Target, the DNA mimic protein DMP19 C-terminal domain-containing protein from Neisseria: MMNEQDQVEIFESLLQQTVDRLFDKYDGNFDRLDKQEQELVYIWRAEADIYNGGMLQFLCNWGFSAAETTCDILEKMKANRSAALIRQALETVTSEVQRVQKEGKVLKETWDIPKYLSLESENLLEDLDEQYWEDPDNLCQKGWQHYLS

Starting design, a 72-residue minibinder: MSEKAVVRKKKRGYEFSPPESVDKNDYERFQRKVAPLIKRGKLTDEQLEEAIEAFYELLEKNGIDPDEVEEE

Co-folded model of the target and the binder:
Amino acid sequence: MMNEQDQVEIFESLLQQTVDRLFDKYDGNFDRLDKQEQELVYIWRAEADIYNGGMLQFLCNWGFSAAETTCDILEKMKANRSAALIRQALETVTSEVQRVQKEGKVLKETWDIPKYLSLESENLLEDLDEQYWEDPDNLCQKGWQHYLS
Amino acid sequence: MSEKAVVRKKKRGYEFSPPESVDKNDYERFQRKVAPLIKRGKLTDEQLEEAIEAFYELLEKNGIDPDEVEEE
Repeated sequence: MMNEQDQVEIFESLLQQTVDRLFDKYDGNFDRLDKQEQELVYIWRAEADIYNGGMLQFLCNWGFSAAETTCDILEKMKANRSAALIRQALETVTSEVQRVQKEGKVLKETWDIPKYLSLESENLLEDLDEQYWEDPDNLCQKGWQHYLS
Repeated sequence: MSEKAVVRKKKRGYEFSPPESVDKNDYERFQRKVAPLIKRGKLTDEQLEEAIEAFYELLEKNGIDPDEVEEE
């Protein structure tokens, strides 16, 4: 009988194989992936960035639309707590962007955002990162169940 | 204008922060190599060296001197 750790490892392997195919077969062209493969790449990108540089890295690197899409995907696979953490990060950063723009500051690109975050927002994002890193949904087990079971 | 490359030791392991100027596809290729290790947090000395070498290769491909990496 396959235990949950085996399910996690199989799904992690699926994510890796999909990203490998993106670059080895399609030369980085996201649009050549089918729908399921695109969803897996969204998941992989969020996982890779959030575990590296946190929510802020993910949002600045991939943008708000990709984050919303990722949340939708996570909700479909019942990783609802992880999705809620990303939505809170997105709401926090979106509110900060609106405040900074109302103050007349120039945000030419997403990577300008960290320069203007309030201390309160920085602390909230760090707290969301720590909660995400606890893996409250056992995310890859949920992925296995949704995509492979 | 200039952005710094950072390697940060964290409670969970290591963060590898490339400058914004790094090509996004190159960054994803780098992440292909090291993201599983970053997520696990615990690395052997050999695995850490491999991750650092991959990070330096990413920086060099993008015209960034690995000697300018800040360690935190």

The target site is mostly helical. It combines an aromatic patch (F23, W44, W62), a polar cluster (D49, N52, Q57), several acidic side chains (E12, D20, D24, E47) and a segment running from E109 to K115. The binder meets it through helix 1, strand 2 and nearby loops.

All structures here are predictions, and every verdict on binding comes from computed assessments of their interfaces, not from measurement. Each round makes substitutions in the template, the best binder design up to that point.

## Round 1: K24L, E28L, R29Q

In binder helix 1, K24 hydrogen-bonds to the backbone of target N61 and touches W62. Binder E28 lies against target F23, W44 and W62 and pairs with R45, while binder R29 touches target F23 and pairs with D27.

The variant ranks better and becomes the template. The hydrogen bond and salt bridges are gone, but all three new side chains keep their aromatic neighbours. Leucine probably suits this patch because it covers the rings without burying a charge, although no single substitution can be credited.

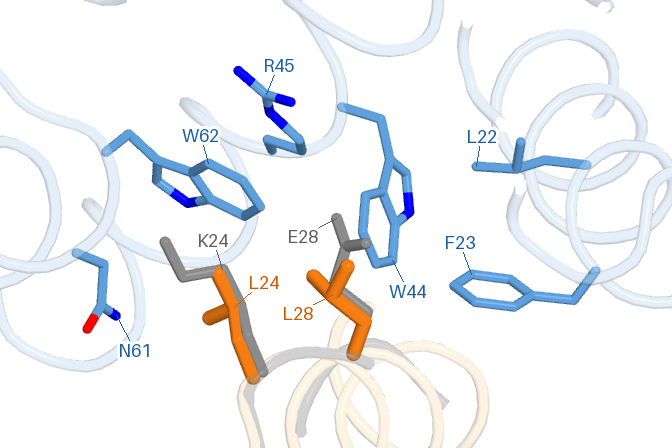
E28L and K24L near target F23, W44, R45, N61 and W62, with old side chains gray, new ones orange and target residues blue. Only one of the repeated predictions is pictured each time, with dashes for its possible hydrogen bonds; only those that persist from model to model count as bonds in the text.

## Round 2: R32F, A35L, R40H

Binder R32 forms salt bridges with target D20 and D24, lies along V19, F23 and W44, and has a backbone hydrogen bond with Q16. Binder A35 faces target A48, and binder R40 has no stable partner.

The modelled interface deteriorates sharply, and the binder can no longer be placed with confidence. Lost charge pairing at position 32 or crowding at position 35 could be responsible.

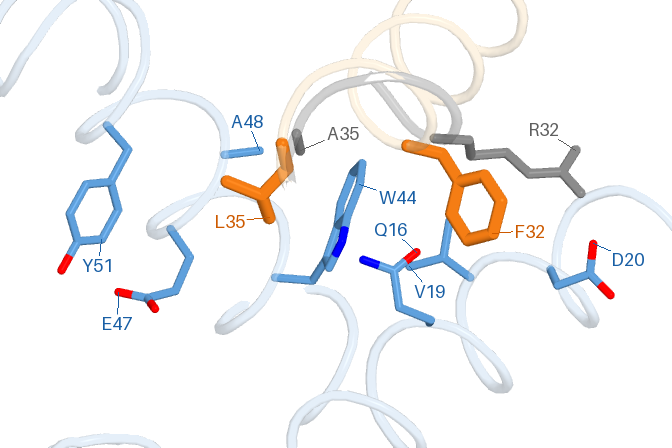
R32F and A35L beside target Q16, V19, D20, W44 and A48.

## Round 3: K39I

Binder K39, in helix 1, pairs with target E12 and E47 and rests on Y51. With isoleucine there, the design is expected to be a much weaker binder. The new side chain touches target E47 and Y51 but cannot form salt bridges, and a new bridge from binder R12 to target E134 does not compensate. This acidic spot appears to need a positive charge.

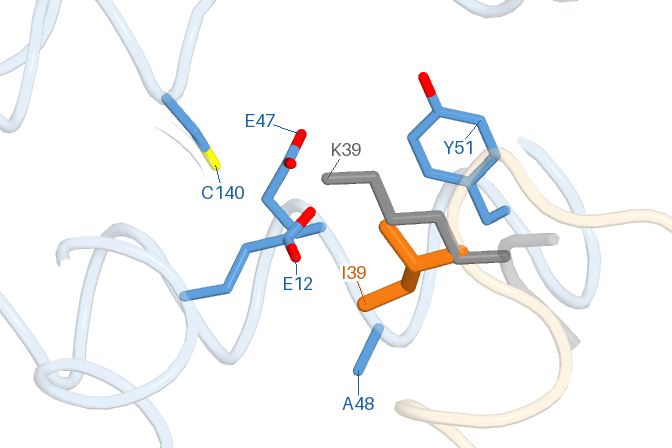
K39I with target E12, E47 and Y51.

## Round 4: E20L

Binder E20 sits in a loop against target W111. Its replacement by leucine leaves the ranking essentially unchanged, and the template is kept. Leucine touches the same tryptophan, which suggests that hydrophobicity alone gains little here.

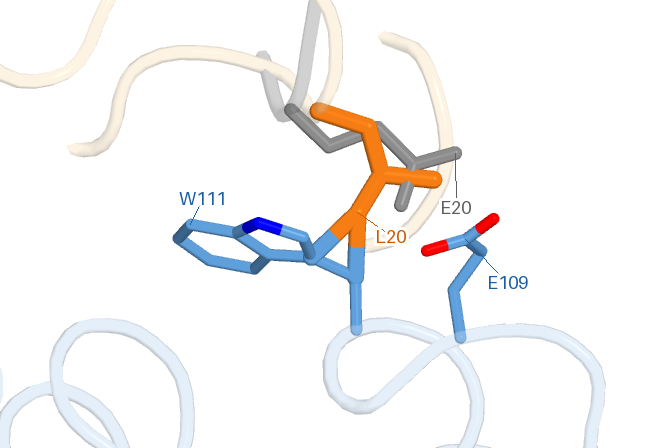
E20L beside target E109 and W111.

## Round 5: F16M, E20D, L24K

Binder F16, in strand 2, makes a backbone hydrogen bond to target N52, while binder E20 and L24 touch target W111 and W62, respectively. The combination ranks far worse.

Methionine preserves the backbone bond. Binder D20 lies close to the like charge of target E109, and binder K24 regains its bond to target N61 but leaves W62. Repulsion and lost aromatic packing are plausible causes, though they cannot be separated from the change at position 16.

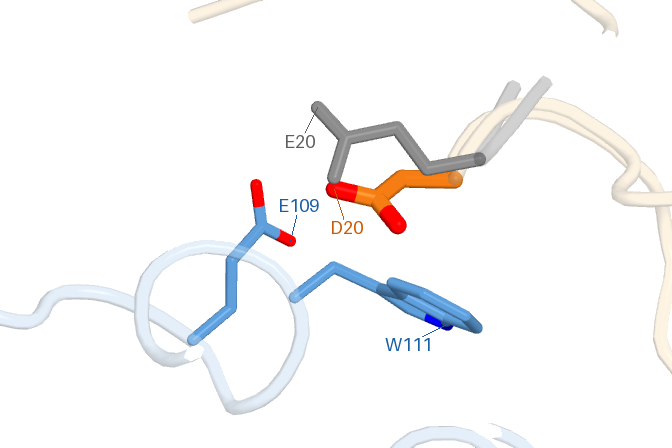
E20D near target E109 and W111.

## Round 6: E15S, Q29W, K39W

Binder E15 lies over target N52 and G53, binder Q29 touches target F23, and binder K39 bridges target E12 and E47. Predicted binding is much weaker, and no reliable pose emerges. Losing the charge at position 39 may be enough to explain this, as in round 3, but the other substitutions could contribute.

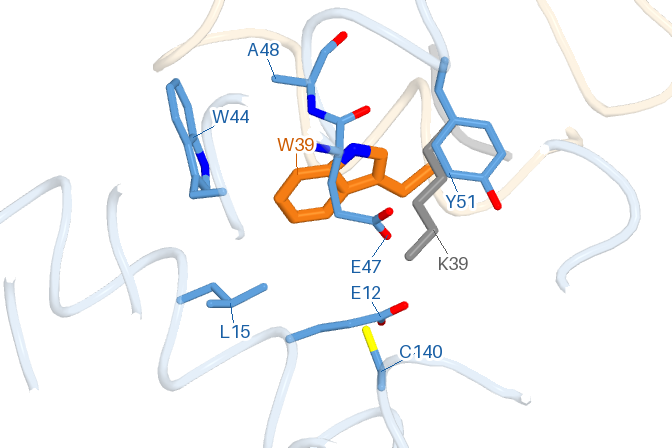
K39W among target E12, W44, E47 and Y51.

## Round 7: R12D, E20W, R32L

Binder R12 reaches from a loop to target Y51 and W133. Binder E20 touches target W111, and binder R32 pairs with target D20 and D24. This variant ranks far below the template.

Binder D12 makes no lasting contact, while W20 stays on target W111. Binder L32 retains target V19, F23 and W44 but gives up the aspartates. The losses at positions 12 and 32 are the likeliest causes.

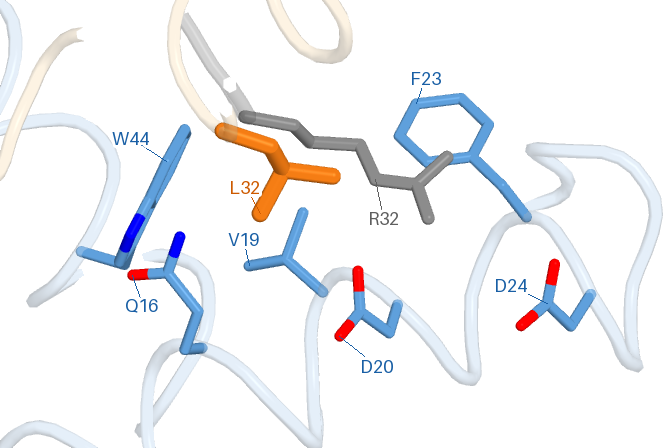
R32L with target V19, D20, F23, D24 and W44.

## Round 8: Q31R, R32Y, I38P

Binder Q31 hydrogen-bonds to target D49 and touches W44 and A48. Binder R32 bridges target D20 and D24, and binder I38 leans on target N52.

The modelled interface deteriorates severely, leaving no trustworthy arrangement to inspect. Proline may distort helix 1, and the other substitutions may disrupt its polar pairings, but their shares are unknown.

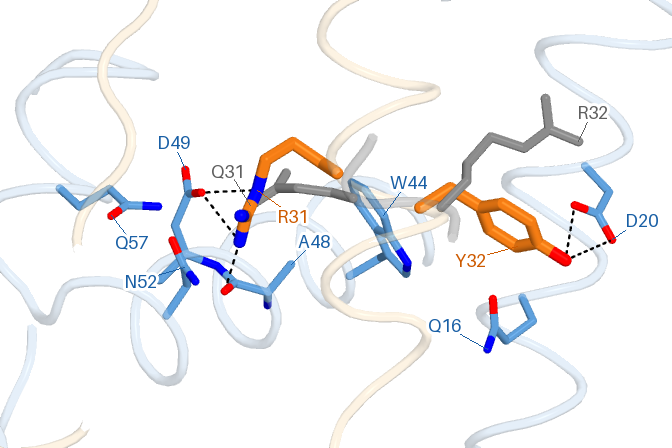
R32Y and Q31R near target D20, W44, A48, D49 and N52.

## Round 9: R40P

Binder R40, in helix 1, has no persistent contact with the target. The proline variant ranks far worse. Proline makes no stable contact either, so the contacts do not explain the result. Lacking a backbone amide hydrogen, it may disturb the helix next to binder K39.

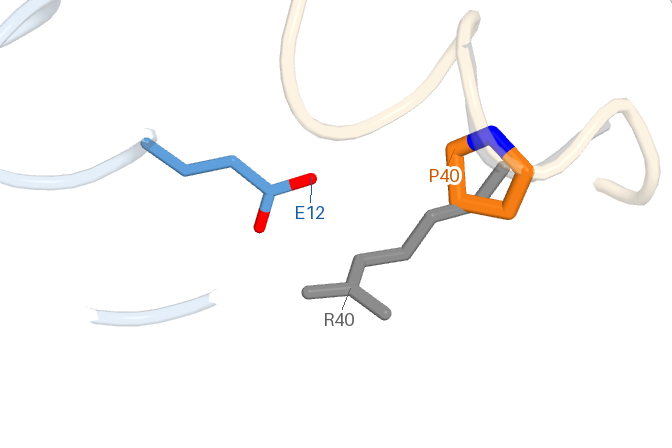
R40P shown with target E12.

## Round 10: M1R, F16P, I38T

Binder M1 has no regular partner on the target. Binder F16 and I38 meet target N52, through a backbone hydrogen bond and through packing, respectively.

The result is expected to be a far weaker binder, and its placement is uncertain. Proline may disrupt the backbone bonding of strand 2, and threonine offers less nonpolar surface than isoleucine, but neither effect is isolated.

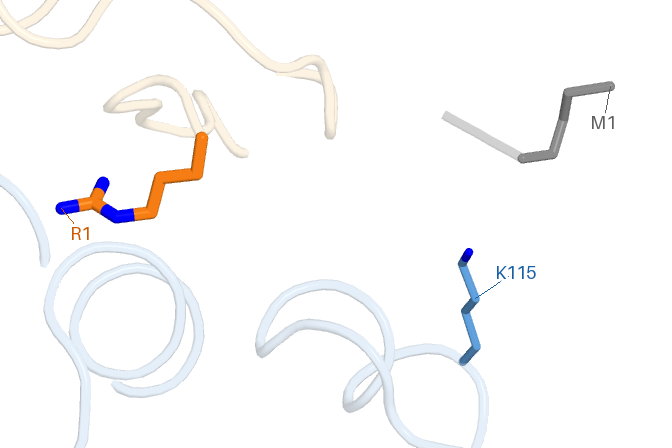
M1R near target K115, with the variant laid onto the template's pose.

## Round 11: F16Y

This substitution adds a hydroxyl to binder F16, whose backbone bonds to target N52. The design ranks worse. Tyrosine keeps that bond, so the contacts offer no explanation, although the ring's surroundings may disfavor a polar group.

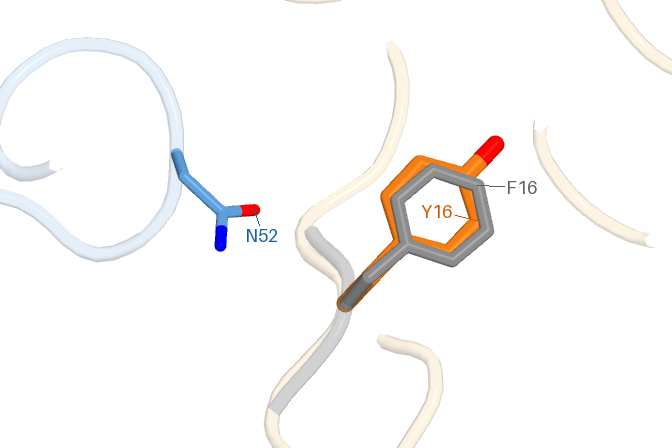
F16Y beside target N52.

## Round 12: Q31I

Binder Q31 sits against target W44 and A48 and hydrogen-bonds to D49. With isoleucine, the modelled interface deteriorates greatly. The new side chain touches target W44, A48 and N52 but cannot bond to D49, and binder A35 loses contact with target A48. Nonpolar packing seems a poor replacement for a polar partner to the aspartate.

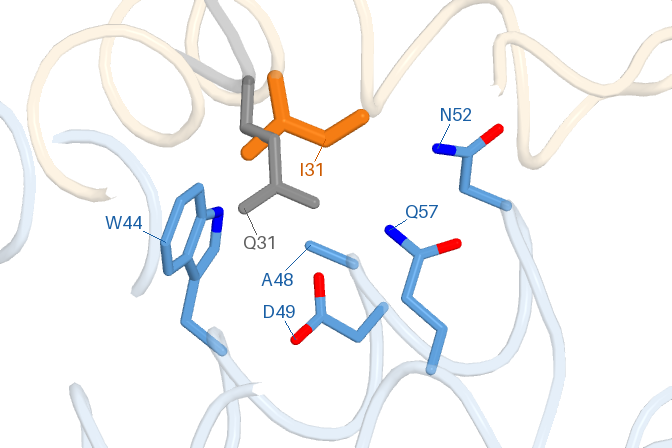
Q31I among target W44, A48, D49 and N52.

## Round 13: E15K, E20D, R32V

Binder E15 covers target N52 and G53, binder E20 touches target W111, and binder R32 spans target V19, D20, F23, D24 and W44. Much weaker binding is predicted for this variant.

Binder K15 keeps only target G53, and binder D20 leaves target W111 while sitting near the acidic E109. Binder V32 reaches only target V19 and W44. The missing salt bridges probably matter, although position 32 does not change alone.

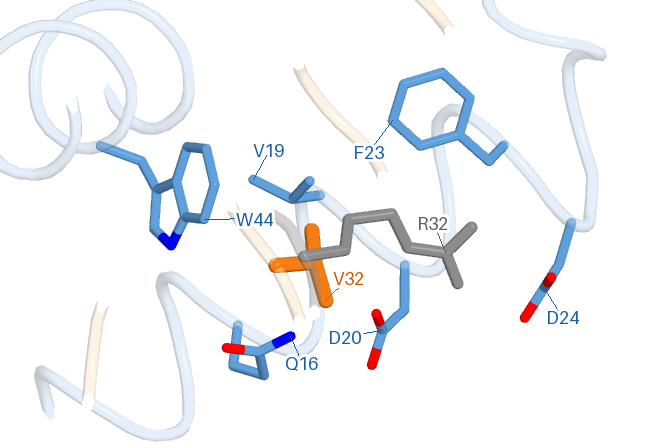
R32V with target V19, D20, F23, D24 and W44.

## Round 14: I38M

Binder I38 rests against target N52 from helix 1. Methionine in its place ranks far worse. It still touches that asparagine, but the hydrogen bond from binder Y27 to target N52 disappears. The branched isoleucine may support this polar network better than a longer, flexible chain does.

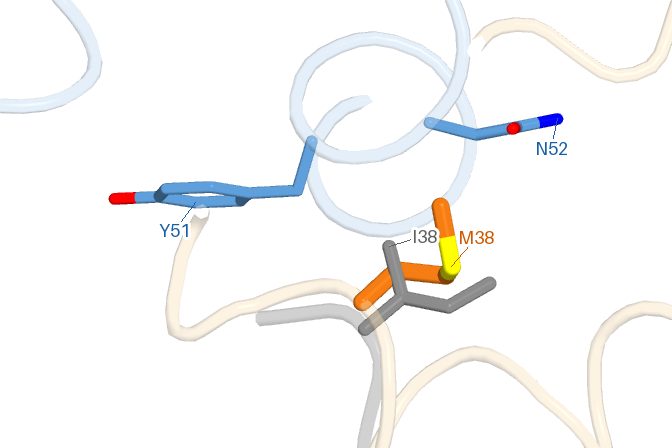
I38M beside target Y51 and N52.

## Round 15: E20R

This substitution reverses the charge of binder E20, the loop residue on target W111. The modelled interface improves, and the variant becomes the template. Arginine keeps the tryptophan contact and forms salt bridges with target E109 and D112, despite the nearby positive charge of K115. Charge complementarity may contribute, though it need not be the whole explanation.

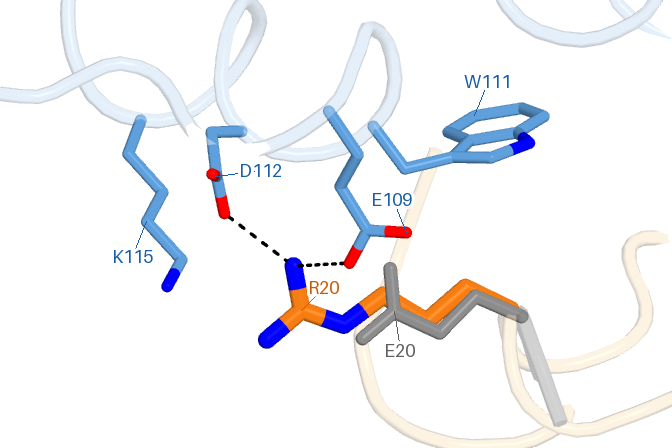
E20R among target E109, W111, D112 and K115.

## Round 16: R20P

Binder R20 now pairs with target E109 and D112 and lies on W111. Proline ranks about the same, and the template retains arginine.

The salt bridges vanish, the tryptophan contact persists, and binder M1 gains contacts with target L56 and P114. Those contacts, a stiffer loop or relief of repulsion from target K115 may offset the loss. The bridges therefore appear dispensable.

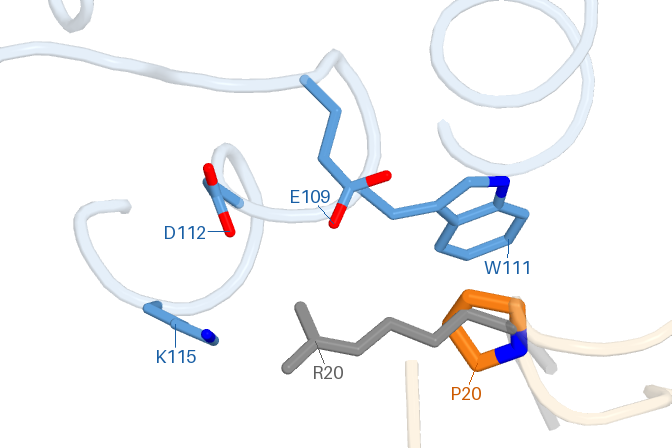
R20P with target E109, W111, D112 and K115.

## Round 17: E15L

Binder E15, in strand 2, contacts target N52 and G53. The leucine variant is expected to bind far more weakly. It touches the same residues, which leaves the drop unexplained. Glutamate may suit this polar setting or help stabilize the binder's own fold.

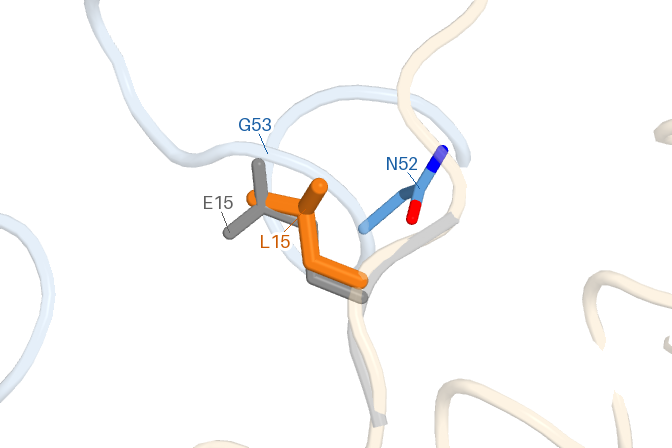
E15L beside target N52 and G53.

## Round 18: R12N

Binder R12 lies against target Y51 and W133. Changing it to asparagine gives a worse ranking. The shorter side chain makes no sustained contact, and binder A35 leaves target A48, although binder K10 gains a hydrogen bond to the backbone of target Y51. Arginine's length and flat charged tip probably suit these aromatic rings.

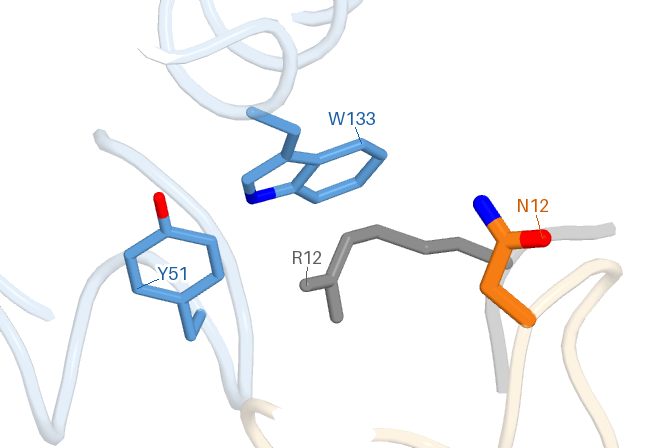
R12N near target Y51 and W133.

## Round 19: R32P

Binder R32 stretches across target V19, F23 and W44 to pair with D20 and D24. With proline, the modelled interface deteriorates steeply.

Binder P32 touches target Q16, V19 and W44 but not the aspartates, and binder E15 loses target G53. A new salt bridge from binder R40 to target E12 does not make up the difference. Lost charge pairing and strain within helix 1 probably both contribute.

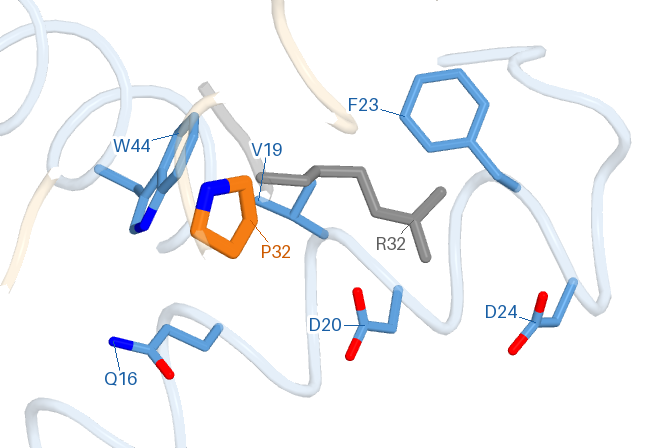
R32P with target Q16, V19, D20, D24 and W44.

## Final design and site preferences

The best design comes from round 15. It carries E20R, K24L, E28L and R29Q, ranks far better than the start and has a confidently predicted interface.

Final sequence: MSEKAVVRKKKRGYEFSPPRSVDLNDYLQFQRKVAPLIKRGKLTDEQLEEAIEAFYELLEKNGIDPDEVEEE

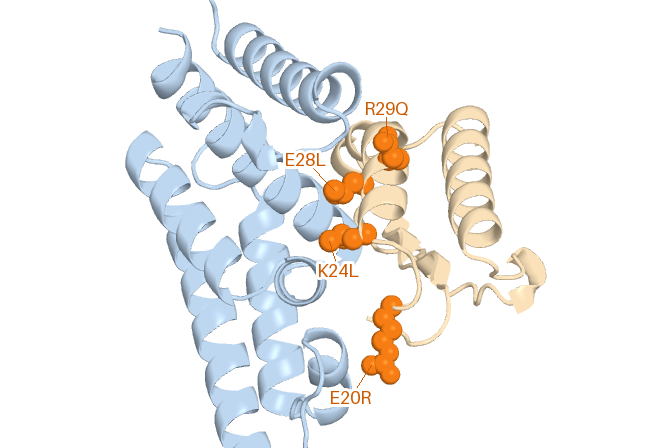
The final complex, with the target pale blue, the binder pale orange and side chains that differ from the start as orange spheres.

The predictions favor a binder whose helix 1 matches each patch of the target. Long, positive side chains at binder positions 32 and 39 meet target D20 and D24, and E12 and E47, respectively. Uncharged binder L24, L28 and Q29, favored as a group, cover target F23, W44 and W62. Position 31 prefers a hydrogen-bonding partner for target D49, and position 38 prefers isoleucine against target N52. Binder Y27 bonds to target D49, N52 and Q57 but is never varied, and the case for a small residue at position 35 rests on a combined round.

Outside the helix, the predictions favor keeping binder R12 on target Y51 and W133, and binder E15 and F16 beside target N52. Binder position 20 is more tolerant: arginine ranks above glutamate, proline about matches arginine, and leucine about matches glutamate.

The models disfavor proline in helix 1, even away from direct contacts, and nonpolar replacements at binder positions 15, 31, 32 and 39. Conservative changes around target N52 also call for caution, since F16Y and I38M each lower the ranking while keeping their own contact.